Side-chain replacements in a nanobody against a Strongyloidea SCP domain protein

The starting design is a nanobody (VHH) of 123 residues, modelled against an SCP domain-containing protein from Strongyloidea. All structures and binding effects here are computed, and only experiments could confirm them.

Target sequence: MRSILLVCLIATAYAGICPSNGGMNDQIRQKFLDVHNELRSLVANGKAKDGYGDYAPRAAAMNKLHSNTKGLGENIYMSSAAYDPVKAAEDASRSWFGELAQKGVGKDLTFSMKLFNNHVGHYTQMVWQSTKVIGCAVQSCPKMSLAVCNYKEAGNMLNAKIYETGTPCSKCPGGCSEGLCVV

Starting nanobody: QVQLQESGGGLVQAGDSLRLSCAASGRGIVLSAAGWFRQAPGKEREFVAASNTSTSYADSVKGRFTISRNNAKNTVYLQMNSLKPEDTAVYYCVAVLERVDEVTLRVSTLVYWGQGTQVTVSS

Computed backbone of the complex, before any changes:
Amino acid sequence: MRSILLVCLIATAYAGICPSNGGMNDQIRQKFLDVHNELRSLVANGKAKDGYGDYAPRAAAMNKLHSNTKGLGENIYMSSAAYDPVKAAEDASRSWFGELAQKGVGKDLTFSMKLFNNHVGHYTQMVWQSTKVIGCAVQSCPKMSLAVCNYKEAGNMLNAKIYETGTPCSKCPGGCSEGLCVV
Amino acid sequence: QVQLQESGGGLVQAGDSLRLSCAASGRGIVLSAAGWFRQAPGKEREFVAASNTSTSYADSVKGRFTISRNNAKNTVYLQMNSLKPEDTAVYYCVAVLERVDEVTLRVSTLVYWGQGTQVTVSS
């Protein structure tokens, strides 16, 4: 039933514009997951440029995401309808992540009202440490494409840390792969 | 409560320009994404442009229309240059807004549609 919240937000657009969930498949879901984990790894290993200069701090316990949606966090991307949905999944993910370089987050990783007002919330949700599960869809509508991801646990909690800084994987309870905690 | 105010429509001649505005007002909101759609008489509503972190355009308006926004004012704009009679339509903005819920302290997403503004391009 948690998918009902995603469907309700999409259903407002659906009621006016969008057809059913046609076009979703494992290739699209896998692309969303792969790109999110690629970008989380880039941040965790200290290789993502911050718009304030320098790089986002390395993360000590960035988890590798898995695909199994119950998510309540949400990122939305709108685009034209003549759009390859696999490419749409990649472009949405990279557009959301682009907030880091374009606007910046800084080294104090508290999700403050200042950060919220700086329009970096898509990025911060993508790299939120306690988020472990993502569920995404690209919905082809007449004359548009709508990409939506839901995140569990939801990130972007006011005054919480986005992630714990430190040497990659140094605080993983289990194994490590490409700077990400794995079970 | 959240309100959207659209403005900037009107009657113009082919080749002219117009700038549409859509301003979101409400306490503690942030405009996270926005877009413009249009509906010509007897046709279905169609996508025109979107401002996510990046921008996207329908093929029919690329190079002529520019979407932009002023985040401080929670306002999205559509600059429409080199207007053609086929651009005649009611233009609707859609705003994806975020607000921090004062009880849960988490961000929630709100989606609002404007009431529409008429653009008429005469030959």

Residues are numbered sequentially along each chain, without an antibody numbering scheme. The nanobody's CDR1 lies against target Phe116 and His119, while CDR2 meets the strand carrying target Tyr77 and Met78 and the helix carrying Ser95 and Glu99. CDR3 covers target Phe111, Met113 and Phe116 and runs beside the loop from Ala154 to Leu158. The framework also takes part, with its Glu46 forming a salt bridge to target Lys143.

Each variant is made from, and compared with, the baseline, meaning the best design up to that point.

1. Y57L replaces a CDR2 tyrosine that only grazes target Ser80. Predicted binding is about the same, and the starting design remains the baseline. Leu57 makes a backbone hydrogen bond to Ser80, and the binder's Ser56 also bonds to that serine, but its Glu46 stops packing against target Lys143. These small changes may offset one another.

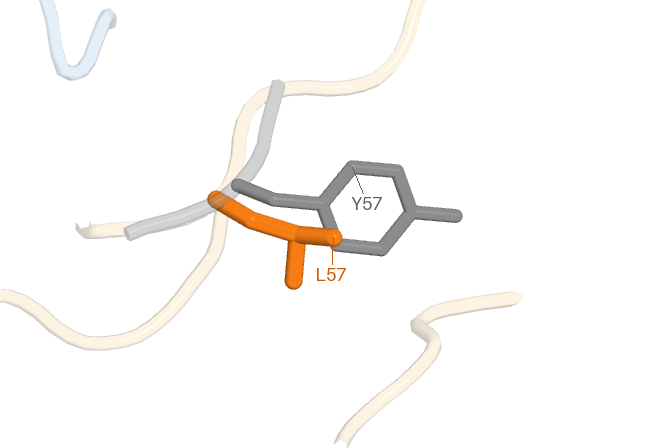
Y57L, with no target residue near enough to draw; close-ups show old side chains in gray, new ones in orange and target residues in blue. The close-ups each come from a single predicted structure, whose polar contacts are dashed; the text goes by what most predictions agree on, which may be fewer bonds.

2. Y57A trims the same tyrosine, at the edge of target Ser80, to a methyl group. Again predicted binding hardly changes, and the baseline stays. Ala57 is just as marginal a contact, while the binder's Ser54 loses its hydrogen bonds to target Ser95. With both leucine and alanine tolerated, the aromatic ring seems to contribute little.

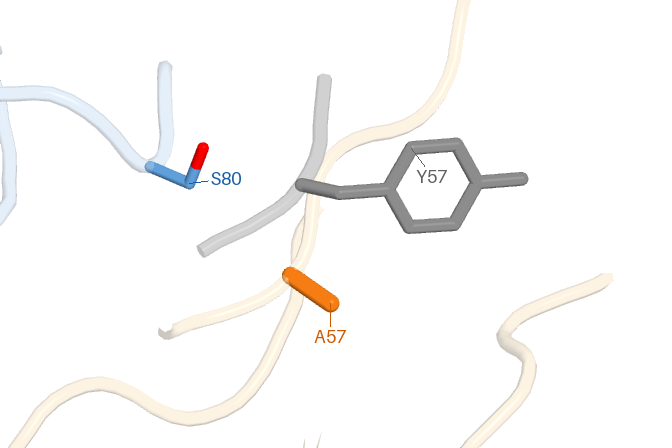
Y57A beside target Ser80.

3. S54I/E98I/R99Y alters CDR2 Ser54, which hydrogen-bonds to target Ser95, and CDR3 Glu98 and Arg99, which respectively rest on and brush target Phe116. The combination is predicted to impair binding severely and is discarded. No reliable pose emerges, so there are no new contacts to interpret. Branched isoleucine might crowd the space beside Ser95, but any of the replacements could be responsible.

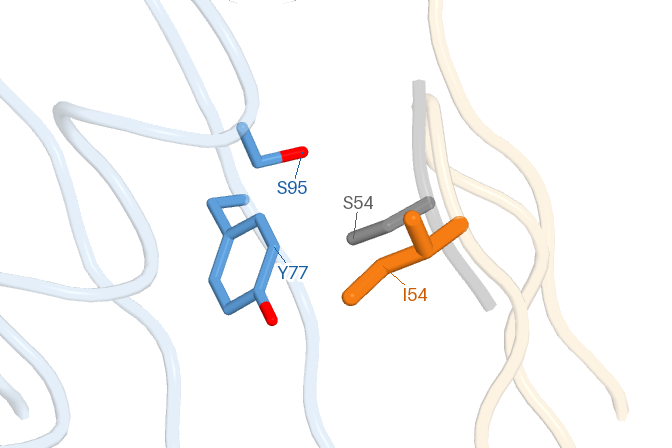
S54I with target Tyr77 and Ser95.

4. S54G/Y57L/V96I removes the serine side chain bonded to target Ser95, revisits the tyrosine near target Ser80, and enlarges CDR3 Val96, which scarcely reaches target Ile76 and Met78. Predicted binding is essentially unchanged, so none is kept. Ile96 now packs against both hydrophobic residues and Leu57 bonds to Ser80 through its backbone, while Gly54 loses the bonds to Ser95. Gains and losses may cancel, or each may be small.

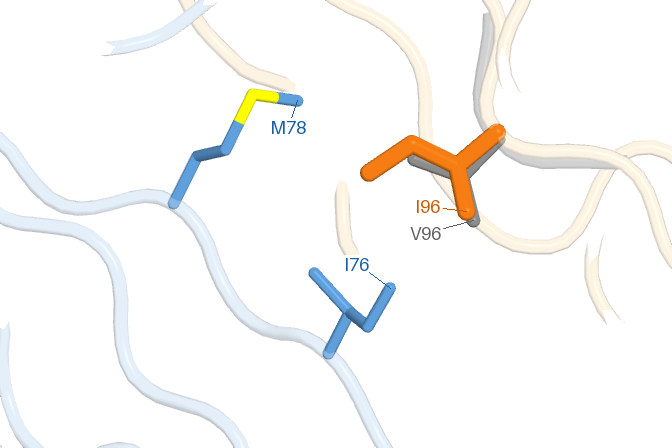
V96I with target Ile76 and Met78.

5. A50M/E98M/R106Y changes CDR2 Ala50, which sits on target Met78, and two CDR3 residues: Glu98, on target Phe116, and Arg106, which lies along target Met157 and bonds to the backbone of Ala154. Predicted binding stays level, and the baseline holds. Met50 keeps its partner, Met98 extends to target Gly121 and His122, and Tyr106 trades the hydrogen bond for packing on Ala154. The binder's Thr53 loses hold of target Glu99, which may help offset the added contact.

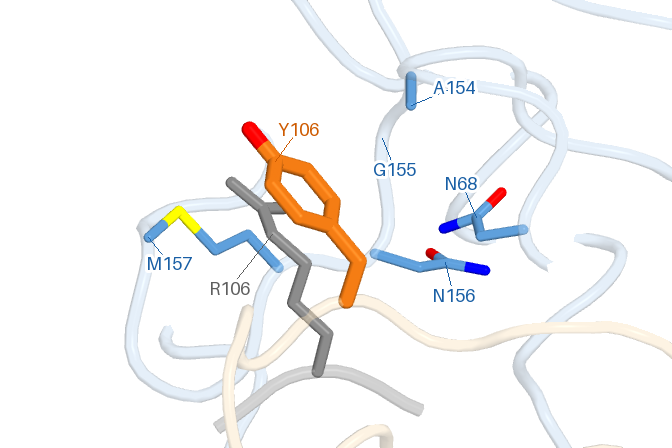
R106Y with target Asn68 and the loop from Ala154 to Met157.

6. G28N/V96I/E98L replaces CDR1 Gly28, at the fringe of target Phe116, together with Val96, just short of target Ile76 and Met78, and Glu98, against Phe116. This variant is predicted to improve binding and becomes the baseline. Asn28 reaches target Met113, Ile96 packs on Ile76 and Met78, and Leu98 rests on Phe116. Leucine plausibly suits that aromatic surface better than a charged carboxylate does. Still, no single replacement can be credited, and V96I brought no net gain in variant 4.

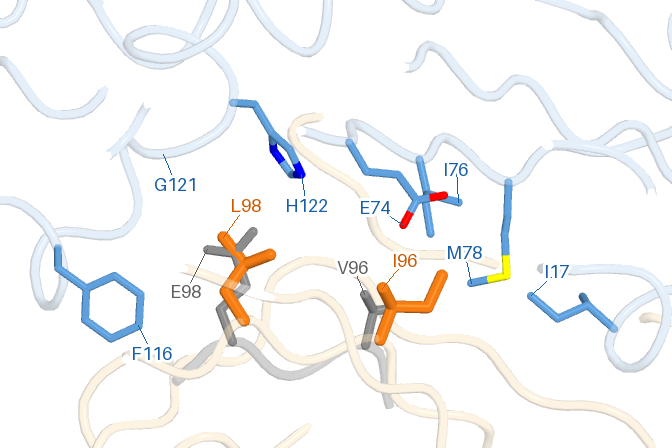
V96I and E98L among target residues including Ile76, Met78, Phe116, Gly121 and His122.

7. A58Y puts a large aromatic side chain at a CDR2 position with no steady target contact. Predicted binding is stronger, and Tyr58 joins the baseline. It packs against target Lys143 and hydrogen-bonds to it, although the binder's Ser56 loses contacts with target Ser79 and the Ser80 backbone. Tyrosine probably suits lysine because its ring can lie along the hydrocarbon stem while its hydroxyl offers a polar partner.

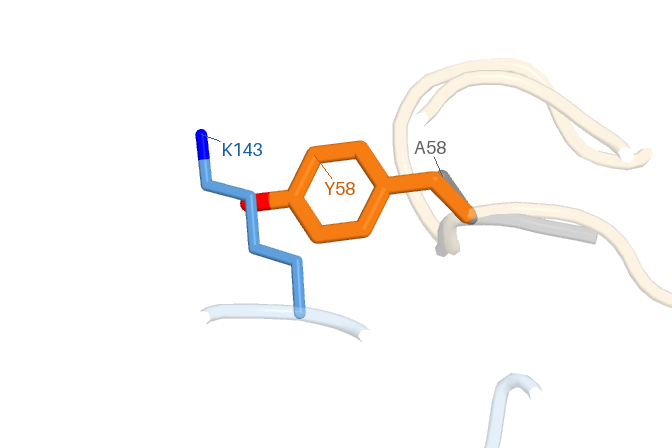
A58Y with target Lys143.

8. L105T/R106H/T109Y falls entirely within CDR3. Leu105 packs on target Leu158 and pairs with its backbone, Arg106 lies on target Met157, and Thr109 bonds to target Glu74 and touches Ile76. Predicted binding is weaker, and the set is dropped. Thr105 and His106 retain those partners, and Tyr109 spreads onto target Leu6 and Asn75, but the binder's Val94 leaves target Met78. The extra bulk may shift CDR3 unfavorably, though the contacts do not settle the cause.

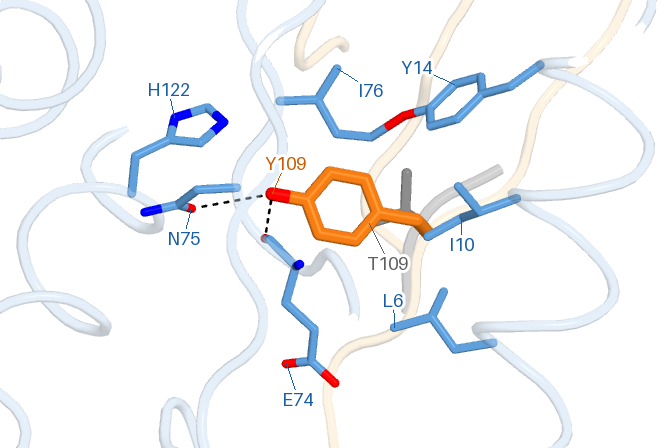
T109Y among target residues including Leu6, Glu74, Asn75 and Ile76.

9. V30P/N52I/V100P touches every CDR. Val30 packs on target Phe116, Asn117 and His119; Asn52 lies on target Tyr77 and bonds to the Met78 backbone; Val100 covers target Met113, Phe116 and Leu158. Predicted binding is far weaker, and the baseline is retained. The model finds no dependable pose. Isoleucine cannot make asparagine's side-chain hydrogen bond, and the prolines could distort their loops, but these effects cannot be separated.

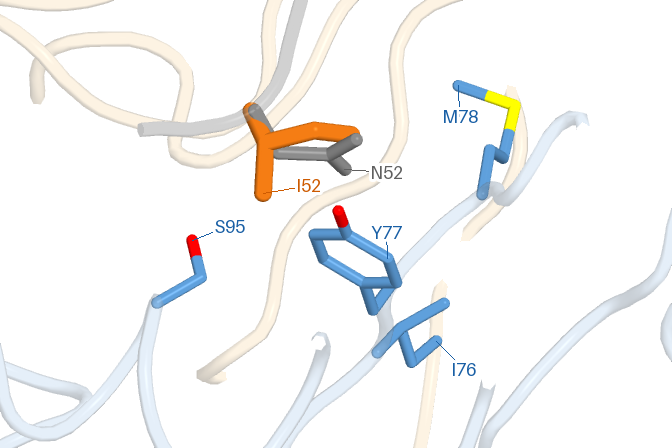
N52I laid onto the earlier design's pose, with target Ile76, Tyr77, Met78 and Ser95.

10. S32E/S56K/L105F replaces CDR1 Ser32, hydrogen-bonded to target His122, along with Ser56, on target Ser80, and Leu105, on target Leu158. The variant is predicted to impair binding and is not carried forward. Glu32 keeps the bond to His122 but brings its negative charge close to target Glu99. Lys56 finds no steady partner, while Phe105 preserves both packing and backbone pairing with Leu158. Charge repulsion and the lost Ser80 contact are both plausible costs.

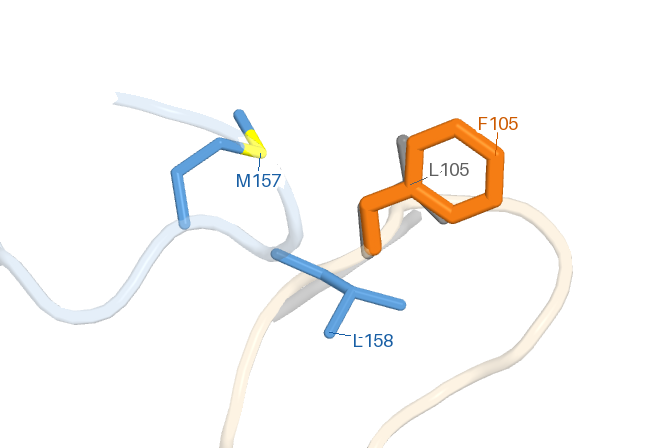
L105F with target Met157 and Leu158.

11. S32V/A33L/R106Y changes the serine bonded to target His122, its neighbor Ala33, which lightly touches target Met78, and Arg106, on target Met157. Predicted binding falls sharply, so the baseline stands. No trustworthy placement on the target is found. Since R106Y appeared in variant 5 without a net penalty, crowding by the larger CDR1 residues is the likelier explanation, though it remains an inference.

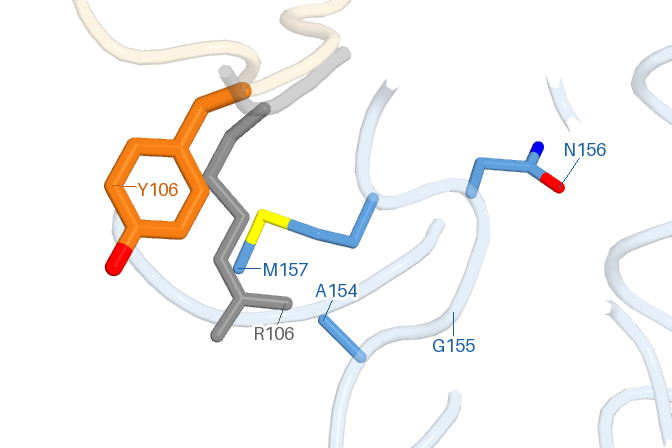
R106Y laid onto the earlier design's pose, beside the target loop from Ala154 to Met157.

12. S54G, now on its own, removes a serine that in the current baseline hydrogen-bonds to target Tyr77. Predicted binding is much as before, and Ser54 stays. Gly54 merely skims target Ser95, and nothing else changes notably. Together with variant 4, this suggests that the serine's hydroxyl is dispensable, even though it makes hydrogen bonds.

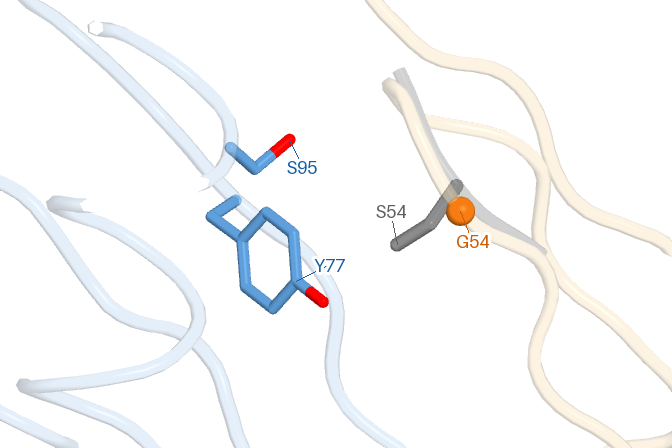
S54G with target Tyr77 and Ser95.

13. V30P/N52S/Y58A alters Val30, on target Phe116, Asn117 and His119, and shortens both Asn52, on target Tyr77 and Met78, and Tyr58, on target Lys143. It is predicted to impair binding greatly and is set aside. Pro30 keeps only Phe116, Ser52 loses the bond to the Met78 backbone, and Ala58 no longer reaches Lys143. The binder's Val94 and Ile96 also come off Met78. Undoing A58Y probably explains part of the decline, with the other losses likely adding to it.

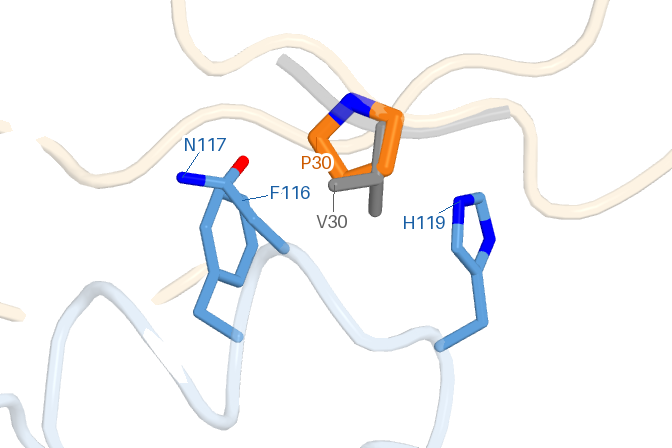
V30P with target Phe116, Asn117 and His119.

14. S32G removes the CDR1 side chain that hydrogen-bonds to target His122. Predicted binding is stronger, and this variant becomes the baseline. Gly32 has little contact with His122, but the binder's Ala33 now packs on target Met78 and its Thr53 on target His119. Glycine may give the loop room or flexibility to settle closer, outweighing the lost bond. That reading also fits the weaker predictions for the combinations containing the larger Glu32 or Val32.

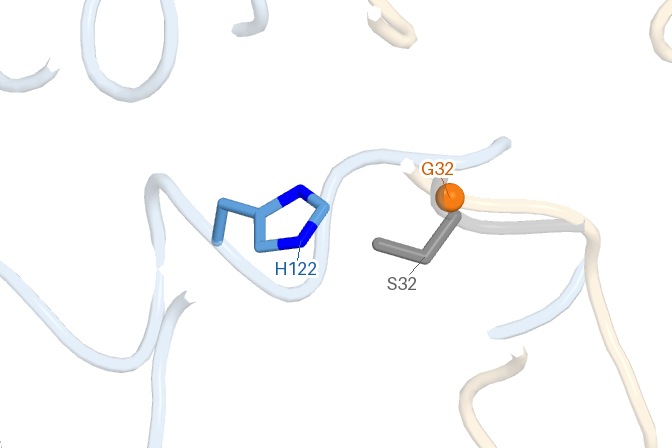
S32G beside target His122.

15. L98W enlarges the CDR3 leucine that lies against target Phe116 and Gly121. The replacement is predicted to impair binding, so Leu98 is kept. Trp98 holds both partners and adds target His122, yet the newly gained contacts of binder Ala33 with target Met78 and binder Thr53 with target His119 disappear. The bulky indole probably props the neighboring loops away from the surface.

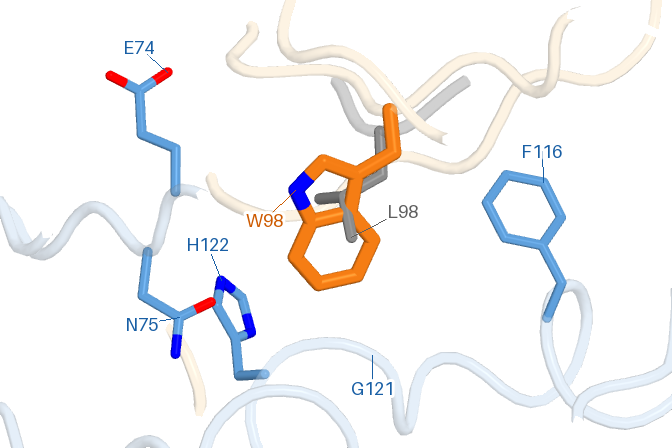
L98W with target Glu74, Asn75, Phe116, Gly121 and His122.

16. V107Y replaces a CDR3 valine nestled among target Phe111, Phe116 and Asn156. Predicted binding is weaker, and the valine stays. Tyr107 keeps these neighbors and reaches target Gly121, but the binder's Arg106 loses its bond to the backbone of target Ala154, and its Val30 leaves target Asn117. The site seems sized for a compact side chain, so a ring may displace the residues around it.

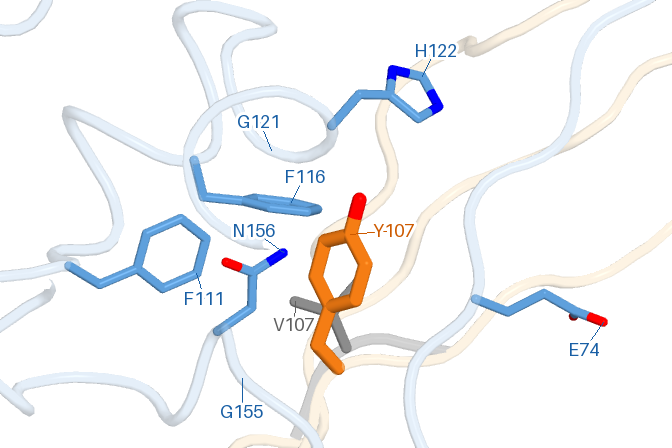
V107Y among target residues including Phe111, Phe116, Gly121 and Asn156.

17. V30S/L31Y/L105K changes Val30, on target Phe116, Asn117 and His119, as well as Leu31, which grazes His119, and Leu105, on target Leu158. Predicted binding is much weaker, and the baseline is unchanged. Tyr31 packs on His119 and Lys105 maintains the contacts with Leu158, but Ser30 has no steady partner. The binder's Asn28, Ala33 and Thr53 also lose packing. Giving up valine's hydrophobic contact may loosen CDR1, although its role is not isolated.

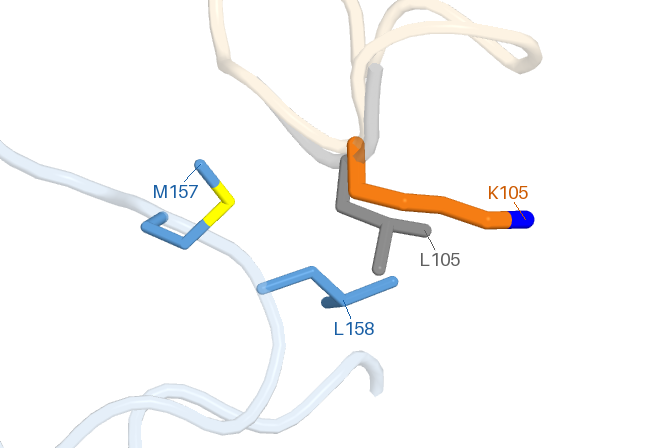
L105K with target Met157 and Leu158.

The best design overall is variant 14, which carries G28N/S32G/A58Y/V96I/E98L. Its predicted binding is far stronger than that of the starting design, and its interface is modelled with confidence.

Final nanobody: QVQLQESGGGLVQAGDSLRLSCAASGRNIVLGAAGWFRQAPGKEREFVAASNTSTSYYDSVKGRFTISRNNAKNTVYLQMNSLKPEDTAVYYCVAILLRVDEVTLRVSTLVYWGQGTQVTVSS

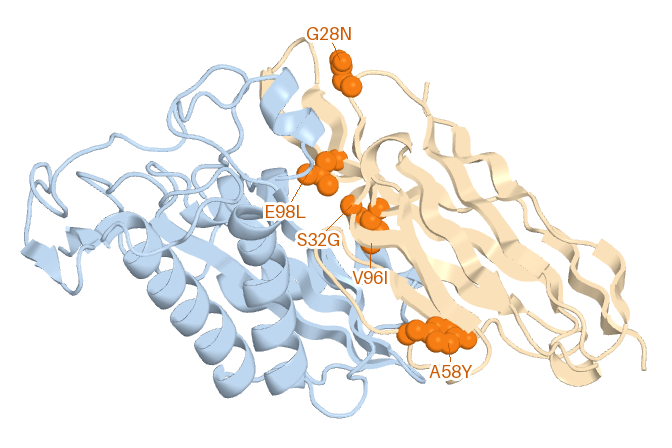
The final complex, with the target in pale blue, the binder in pale orange and side chains that differ from the start as orange spheres.

The predictions favor compact hydrophobic side chains over two target surfaces. Binder Val30, Leu98, Val100 and Val107 surround target Phe116, while binder Ala33, Ala50, Val94 and Ile96 gather around target Met78, with Ile96 also reaching Ile76 and Ile17. Glycine is preferred at binder position 32, apparently because it lets nearby residues settle.

Polar contacts frame this core. Binder Asn52 bonds to the backbone of target Met78, Arg106 to that of target Ala154, and Leu105 pairs with the backbone of target Leu158. Target Lys143 takes a salt bridge from binder Glu46. Tyrosine is favored at binder position 58, although its contact with Lys143 is not a steady feature of the final model. Position 57 tolerates smaller residues, and position 54 accepts glycine.

The predictions disfavor large aromatics at binder positions 98 and 107, even when they add contacts. With less certainty, because these replacements came in groups, they also argue against proline or serine at position 30, replacing Asn52, enlarging positions 32 and 33, and placing a negative charge near target Glu99.